Interviewer: The target is a PEGA domain-containing protein from Gammaproteobacteria, possibly just one domain of it: MLNRLLTNLRVIALISTCLTLTACGAHYGAARFVSDPPGAEVINLDDGTVIGTTPVTMFWKDSTGTRQMVPIRLKKAGYYEKVSSFWLSMRHTSEKQALENAQVVEVSMQKKGE

The starting binder is a nanobody, numbered sequentially along its chain: QVQLVESGGGLVQAGDSLRLSCAASGRTFSEYYMGWFRQALGKEREFVAVISSSGRFTYYTDSVKGRFTISRDNAKNTVYLQMNSLKPEDTAVYYCARLAPKELVDLTTPESYDYWGQGTQVTVSS

Computed backbone of the complex, before any changes:
């Protein structure tokens, strides 16, 4: 009987802790990059990482803010590189939710010599 | 409504340095990306540099990379362009501009910017 009371107090404390931690750390966003023509390499200019080749989806996790401006570069052989920024919504509470609701970022590329 | 006022231009010799300043009006300066463009006589306005609202991200056109530095002081509502090792090819009117608050913008095209200064002339003699 005493162990049931202590177990219940521990579960209540864990639930309380989880609720406060969840509220503090629940900022996810995702974007699907699409280019015309497809097959452009997308680079995150904040940190220099390669996101992938269009069409490609990426998620972000952050503990601050409900949106952020993300600077990107798109590169494709035979095309001028494109340097852009977009507003990423950071309102989702999980990676899965963010990816299921990824915002579309469409970039038109200009062929060299035109 | 926002006003941008450039200063610091002038006539200098090749190899000299200049520092341009752009004073911005308004309470929201620190929320915006800011850019420098230039226009040489008989040419289209071209991108020079851009700086993020916090100052952490900067990007330069290839011809000035390593010579020019964009910076900002959000407490003074001012953006700067430090121009070192100036060349005659740098001769132009230099414009400060504010990036439009749109969801997706190309940082290197003038159409992405919604407010512009009057410009300041930089002339580099050989």
């Amino acid at each position: 009987m005493l162990n049931r009371l202590l177990t219940n107090l521990r579960v209540i404390a864990l639930i309380s802790t989880c609720l406060t931690l969840t509220a503090c750390g629940a900022h996810y966003g995702a974007a699907r990059f699409v280019s015309d023509p497809p097959g452009a390499e997308v680079i995150n200019l904040d940190d220099g990482t390669v996101i992938g080749t269009t069409p490609v989806t990426m998620f972000w996790k952050d503990s601050t803010g409900t949106r952020q401006m993300v600077p990107i570069r798109l590169k494709k052989a035979g095309y001028y590189e494109k340097v852009s920024s977009f507003w990423l919504s950071m309102r989702h509470t999980s990676e899965k939710q963010a990816l299921e609701n990824a915002q579309v970022v469409e970039v038109s590329m200009q062929k060299k010599g035109e | 409504q926002v006003q941008l006022v450039e200063s610091g231009g002038g006539l200098v010799q090749a190899g000299d340095s200049l520092r341009l300043s752009c004073a911005a009006s308004g309470r929201t300066f620190s929320e915006y990306y800011m850019g420098w463009f230039r226009q040489a006589l008989g040419k289209e306005r071209e991108f020079v540099a851009v700086i993020s609202s916090s100052g952490r991200f900067t990007y330069y056109t290839d011809s000035v990379k390593g010579r020019f530095t964009i910076s900002r002081d959000n407490a003074k509502n001012t953006v700067y362009l430090q121009m070192n090792s100036l060349k005659p090819e740098d001769t132009a009117v230099y414009y400060c501009a504010r990036l439009a608050p749109k969801e997706l913008v190309d940082l290197t095209t003038p159409e992405s910017y919604d407010y512009w200064g009057q410009g300041t002339q930089v002339t580099v003699s050989s």

Where do they meet?

Designer: The nanobody's CDR3 pairs, backbone to backbone, with the target strand running from Lys82 to Trp87. CDR1 and CDR2 reach the target's Leu45, Met69, Pro71 and Glu81. All structures and binding outcomes here are computed, not measured.

Interviewer: Take Val105Asn in CDR3. The binder's valine makes a backbone hydrogen bond with the target's Ser85.

Designer: This mutant is predicted to bind more tightly and becomes the baseline, the design to beat. Asparagine keeps the same bond, so the contacts don't explain the gain.

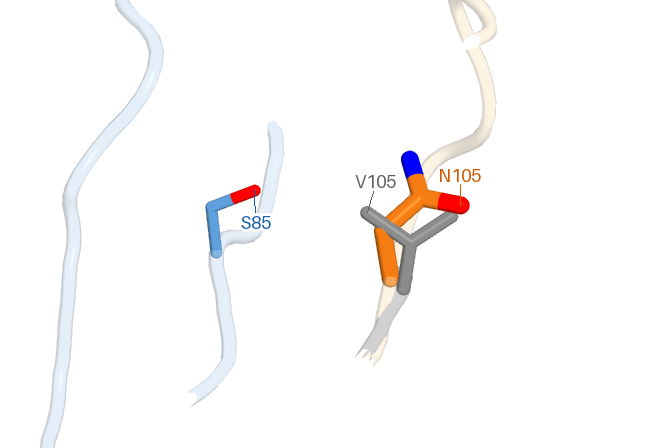
Val105Asn beside the target's Ser85, with the old side chain gray, the new one orange and target residues blue. Dashes in these pictures mark polar contacts in a single prediction; the text follows the consensus of the predictions, so the two can differ.

Interviewer: What about Tyr59Leu + Leu107Ile? In CDR2, Tyr59 hydrogen-bonds to the target's Glu81 and rests on Val83. In CDR3, Leu107 bonds to the backbone of that Val83 and lies against Val83, Ser84 and Ser85.

Designer: The pair is predicted to bind more weakly, so the baseline stands. Ile107 keeps leucine's contacts, and Leu59 still touches Val83, but the Glu81 bond goes. So does the salt bridge from the binder's Asp106 to the target's Lys82. Either change could be responsible.

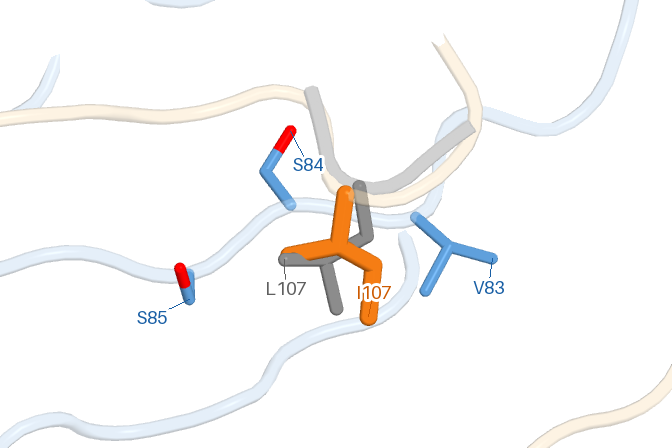
Leu107Ile with the target's Val83, Ser84 and Ser85.

Interviewer: And Lys102Glu + Glu103Tyr in CDR3? Both old residues hydrogen-bond through their backbones to the target's Trp87.

Designer: Tighter binding is predicted, and both changes join the baseline. Glu102 only grazes Trp87. Tyr103 keeps its backbone bond, leans against the tryptophan, and hydrogen-bonds to the target's Gln103 and Val104 backbone. A ring tipped with a hydroxyl plausibly suits this mixed surface, though the two changes aren't separated.

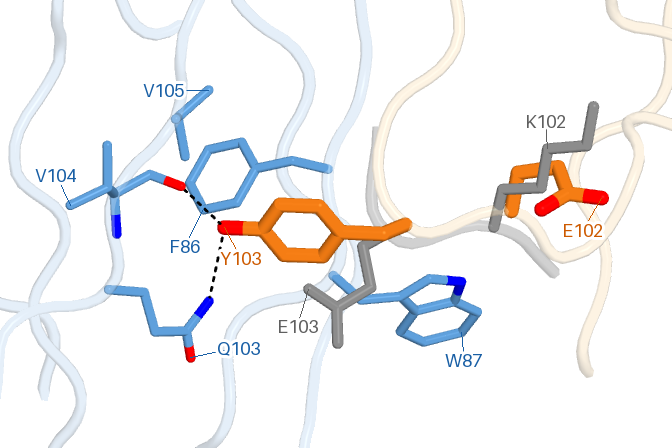
Glu103Tyr + Lys102Glu near the target's Trp87, Gln103 and Val104.

Interviewer: Then Tyr103Arg, replacing the binder tyrosine that touches those three target residues?

Designer: It is predicted to bind far more weakly. Arginine retains only the backbone bond to Trp87. That suggests the tyrosine's packing and extra hydrogen bonds matter, and a flexible, charged chain is a poor substitute.

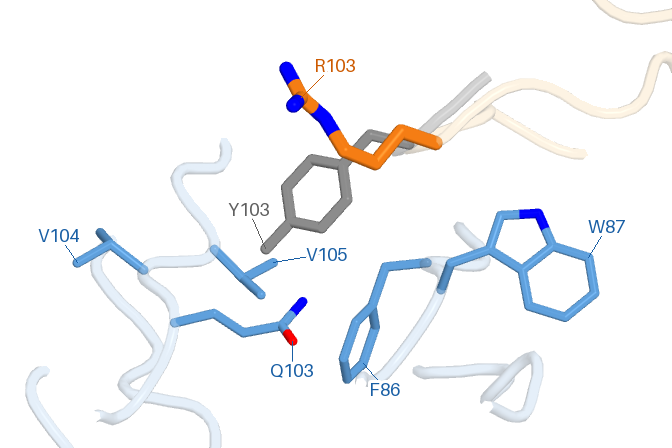
Tyr103Arg near the target's Trp87, Gln103 and Val104.

Interviewer: In CDR2, Phe57 sits against the target's Leu45 and Pro71. What does Phe57Tyr do?

Designer: The prediction is much weaker binding. Tyrosine still touches Leu45 but loses Pro71. Perhaps accommodating the hydroxyl shifts the ring off this nonpolar patch.

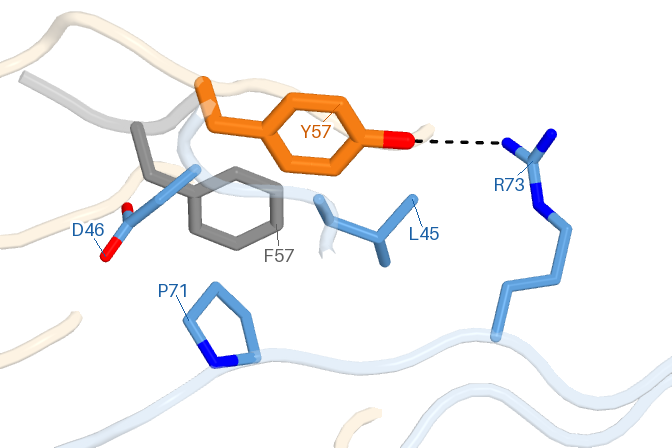
Phe57Tyr among the target's Leu45, Asp46, Pro71 and Arg73.

Interviewer: How about Tyr33Arg in CDR1? In the baseline, Tyr33 hydrogen-bonds to the backbone of the target's Met69 and covers Met69 and Pro71.

Designer: That mutant is expected to bind far more weakly. It has no reliable modelled placement, so its contacts are unknown. Methionine and proline probably favor a ring over a charged group.

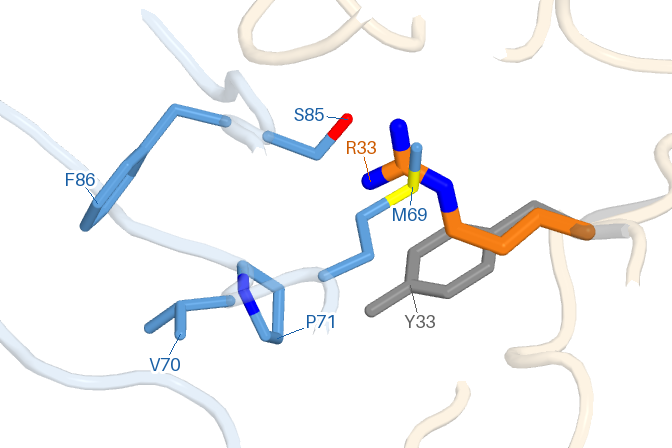
Tyr33Arg, overlaid on the baseline's pose, near the target's Met69, Pro71 and Ser85.

Interviewer: What if Phe57Lys replaces the ring lying on the target's Leu45 and Pro71?

Designer: Predicted binding is much weaker, and how the two proteins meet becomes uncertain. Lysine likely offers too little flat, nonpolar surface while bringing a charge that prefers water.

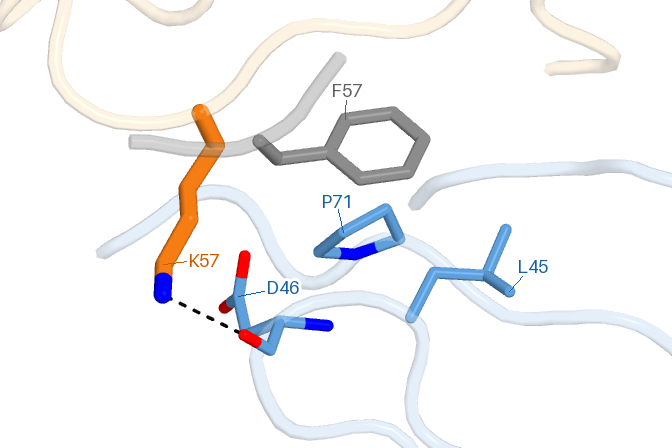
Phe57Lys near the target's Leu45, Asp46 and Pro71.

Interviewer: And Phe57Asn, an uncharged residue at that same contact?

Designer: It too is predicted to bind far more weakly, without a trustworthy pose. Asparagine is short and polar. Taken with tyrosine and lysine, it suggests this patch prefers a wholly nonpolar side chain.

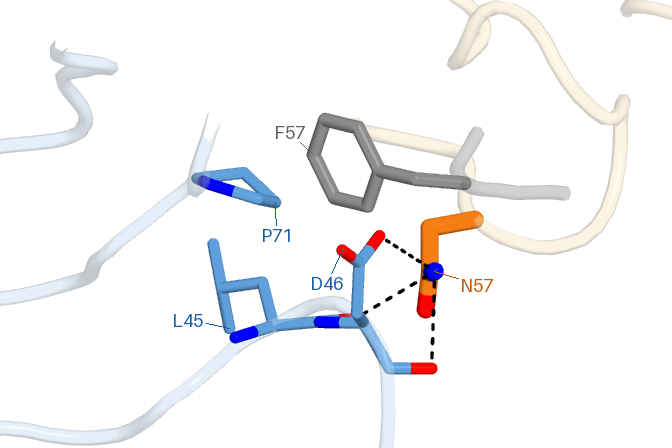
Phe57Asn near the target's Leu45, Asp46 and Pro71.

Interviewer: Consider Pro101Val in CDR3. The proline only brushes the target's Trp87.

Designer: Binding is predicted to be much weaker. Valine actually makes fuller contact with Trp87, so packing doesn't explain the loss. Proline's restricted backbone may help hold the loop in shape.

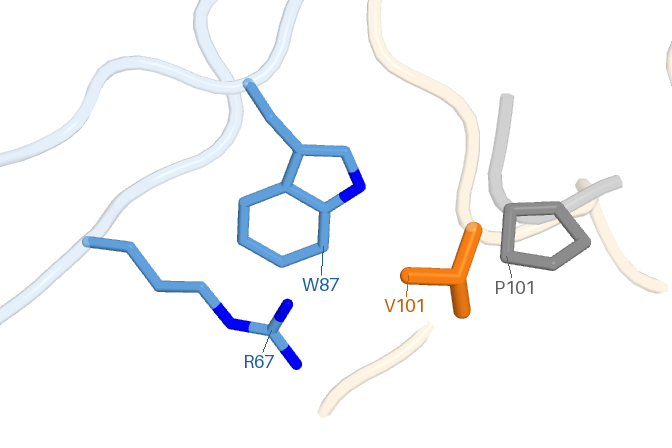
Pro101Val with the target's Arg67 and Trp87.

Interviewer: What happens with Tyr59His? The tyrosine has its bond to the target's Glu81 and its contact with Val83.

Designer: This one is predicted to bind more tightly and is carried forward as the baseline. Histidine stays against Val83 without the Glu81 bond, so that bond appears dispensable, and its loss may not be what hurt the Leu59 pair. A smaller ring might fit better, but the contacts show no clear reason.

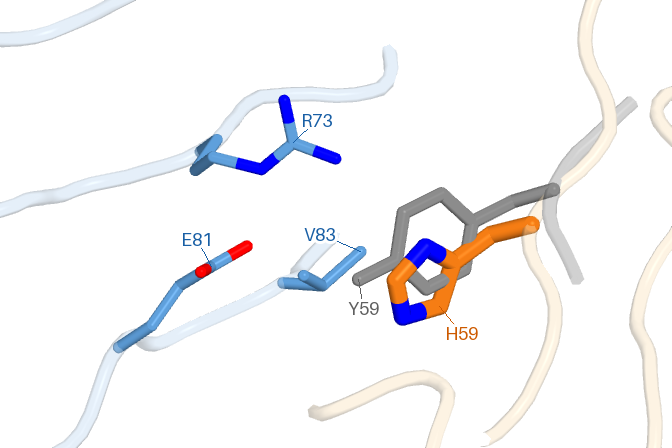
Tyr59His near the target's Arg73, Glu81 and Val83.

Interviewer: Now Asn105Thr, where the binder's asparagine bonds backbone to backbone with the target's Ser85.

Designer: Far weaker binding is the prediction. Threonine keeps that bond and adds another to Ser85, while the binder's Leu104 gains contact with the target's Val105. However, the binder's Tyr33 loses the target's Pro71, and Pro101 loses a backbone bond to the target's Trp87. Threonine, like the original valine, branches close to the backbone, which may sit less well here than asparagine.

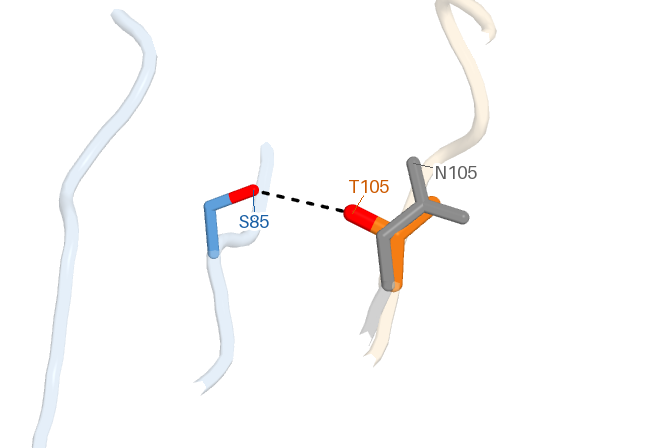
Asn105Thr beside the target's Ser85.

Interviewer: And Leu107Val? Leucine has the backbone bond to the target's Val83 and spans Val83 through Ser85.

Designer: The mutant is predicted to bind much more weakly, with no dependable pose. Valine is nonpolar too, but may be too short to cover that stretch.

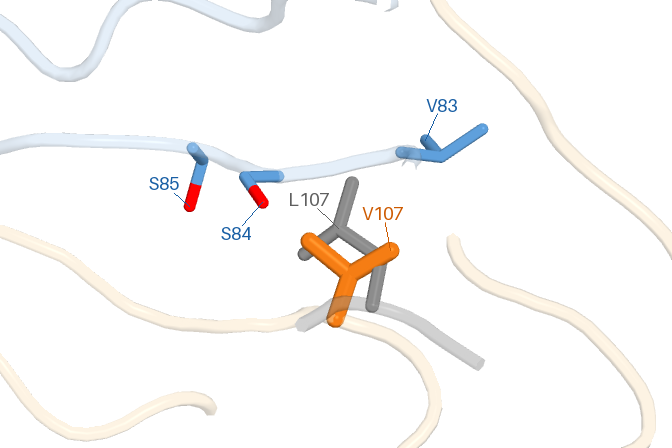
Leu107Val with the target's Val83, Ser84 and Ser85.

Interviewer: Take Tyr33Val + Leu104Asn. Tyr33 holds the target's Met69 and Pro71. Leu104, in CDR3, lightly touches the target's Ser84, Ser85, Phe86, Val105 and Glu106.

Designer: Together they are expected to bind far more weakly, and their placement is unresolved. Valine lacks the ring and hydroxyl, while asparagine puts a polar group near nonpolar ones. Either could be the cause.

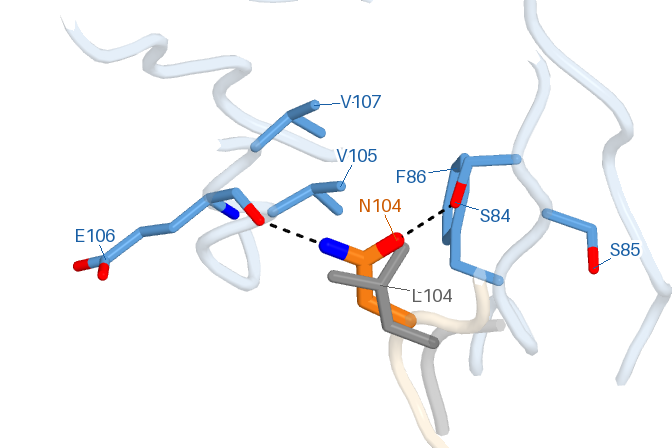
Leu104Asn near the target's Ser84, Ser85, Phe86, Val105 and Glu106.

Interviewer: What of Leu107Asp, at the binder leucine lying along the target's Val83, Ser84 and Ser85?

Designer: Predicted binding is far weaker, and no convincing complex emerges. Aspartate might seem suited to serines, but it probably sacrifices the packing and is costly to shield from water.

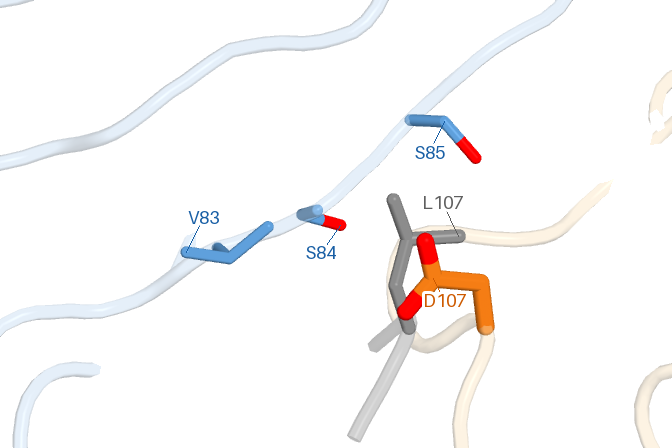
Leu107Asp with the target's Val83, Ser84 and Ser85.

Interviewer: And Leu107Pro, given that leucine's packing and backbone bond to the target's Val83?

Designer: It is predicted to bind much more weakly, again without a reliable pose. Proline has less reach and no backbone amide hydrogen, so it likely disrupts both packing and strand pairing.

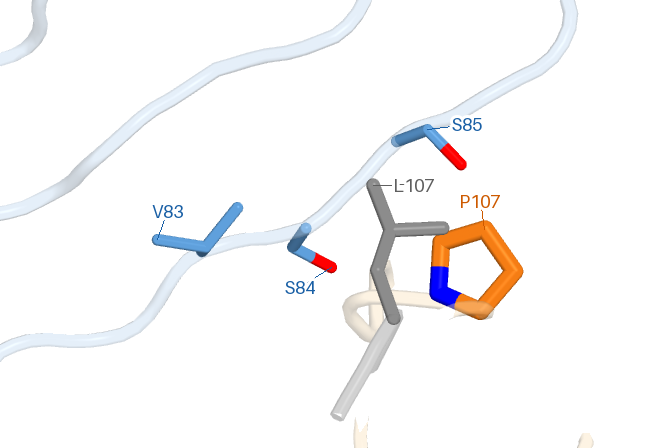
Leu107Pro with the target's Val83, Ser84 and Ser85.

Interviewer: How does Tyr33His + Asn105Ala fare? Tyr33 bonds to the target's Met69 backbone and touches Met69 and Pro71, while Asn105 pairs with the target's Ser85.

Designer: Weaker binding is predicted, so the baseline holds. His33 keeps the packing but trades the Met69 bond for one to Ser85, and Ala105 keeps its backbone bond. The binder's Glu31 gains a salt bridge to the target's Arg67, Tyr32 meets the target's Trp87, and Ser52 bonds to the target's Asp46. But the binder's Pro101 and Tyr103 both lose their hold on Trp87, which may outweigh those gains. Neither change can be blamed alone.

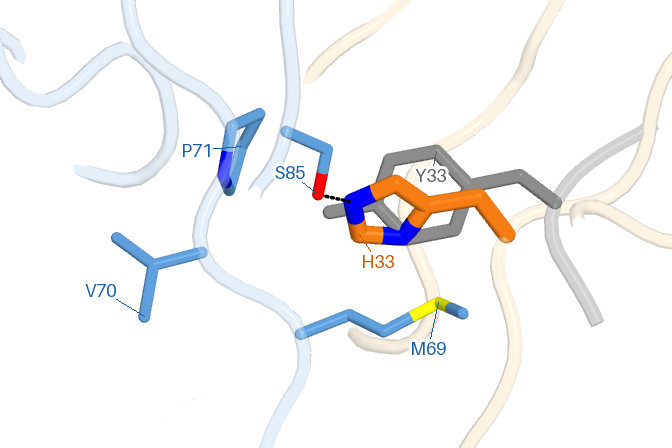
Tyr33His near the target's Met69, Pro71 and Ser85.

Interviewer: Which design comes out best overall?

Designer: The one carrying Tyr59His + Lys102Glu + Glu103Tyr + Val105Asn. It is predicted to bind far more tightly than the start, with a confidently modelled interface.

Its sequence is: QVQLVESGGGLVQAGDSLRLSCAASGRTFSEYYMGWFRQALGKEREFVAVISSSGRFTHYTDSVKGRFTISRDNAKNTVYLQMNSLKPEDTAVYYCARLAPEYLNDLTTPESYDYWGQGTQVTVSS

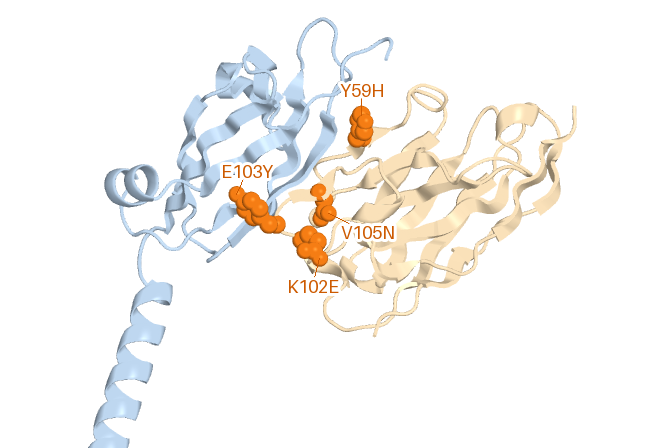
The final complex, with the target pale blue, the binder pale orange and side chains that differ from the start as orange spheres.

Interviewer: So what does this target want from a binder?

Designer: The predictions favor a CDR3 that pairs with the target's exposed strand, through binder positions 103, 105 and 107 bonding to Trp87, Ser85 and Val83. They favor tyrosine at 103 for packing and hydrogen bonds, asparagine at 105, leucine's nonpolar reach at 107, and proline at 101. The binder's Asp106 supplies a salt bridge to the target's Lys82.

Beside that strand, they favor the binder's Tyr33 and Phe57 covering the target's Met69, Pro71 and Leu45, with Leu99 also on Met69, and histidine at 59 against the target's Val83.

They argue against charged replacements at binder positions 33, 57, 103 and 107, even an added hydroxyl at 57, shorter residues at 107, and branching near the backbone at 105. An extra contact is no guarantee of tighter predicted binding, especially when existing ones are lost.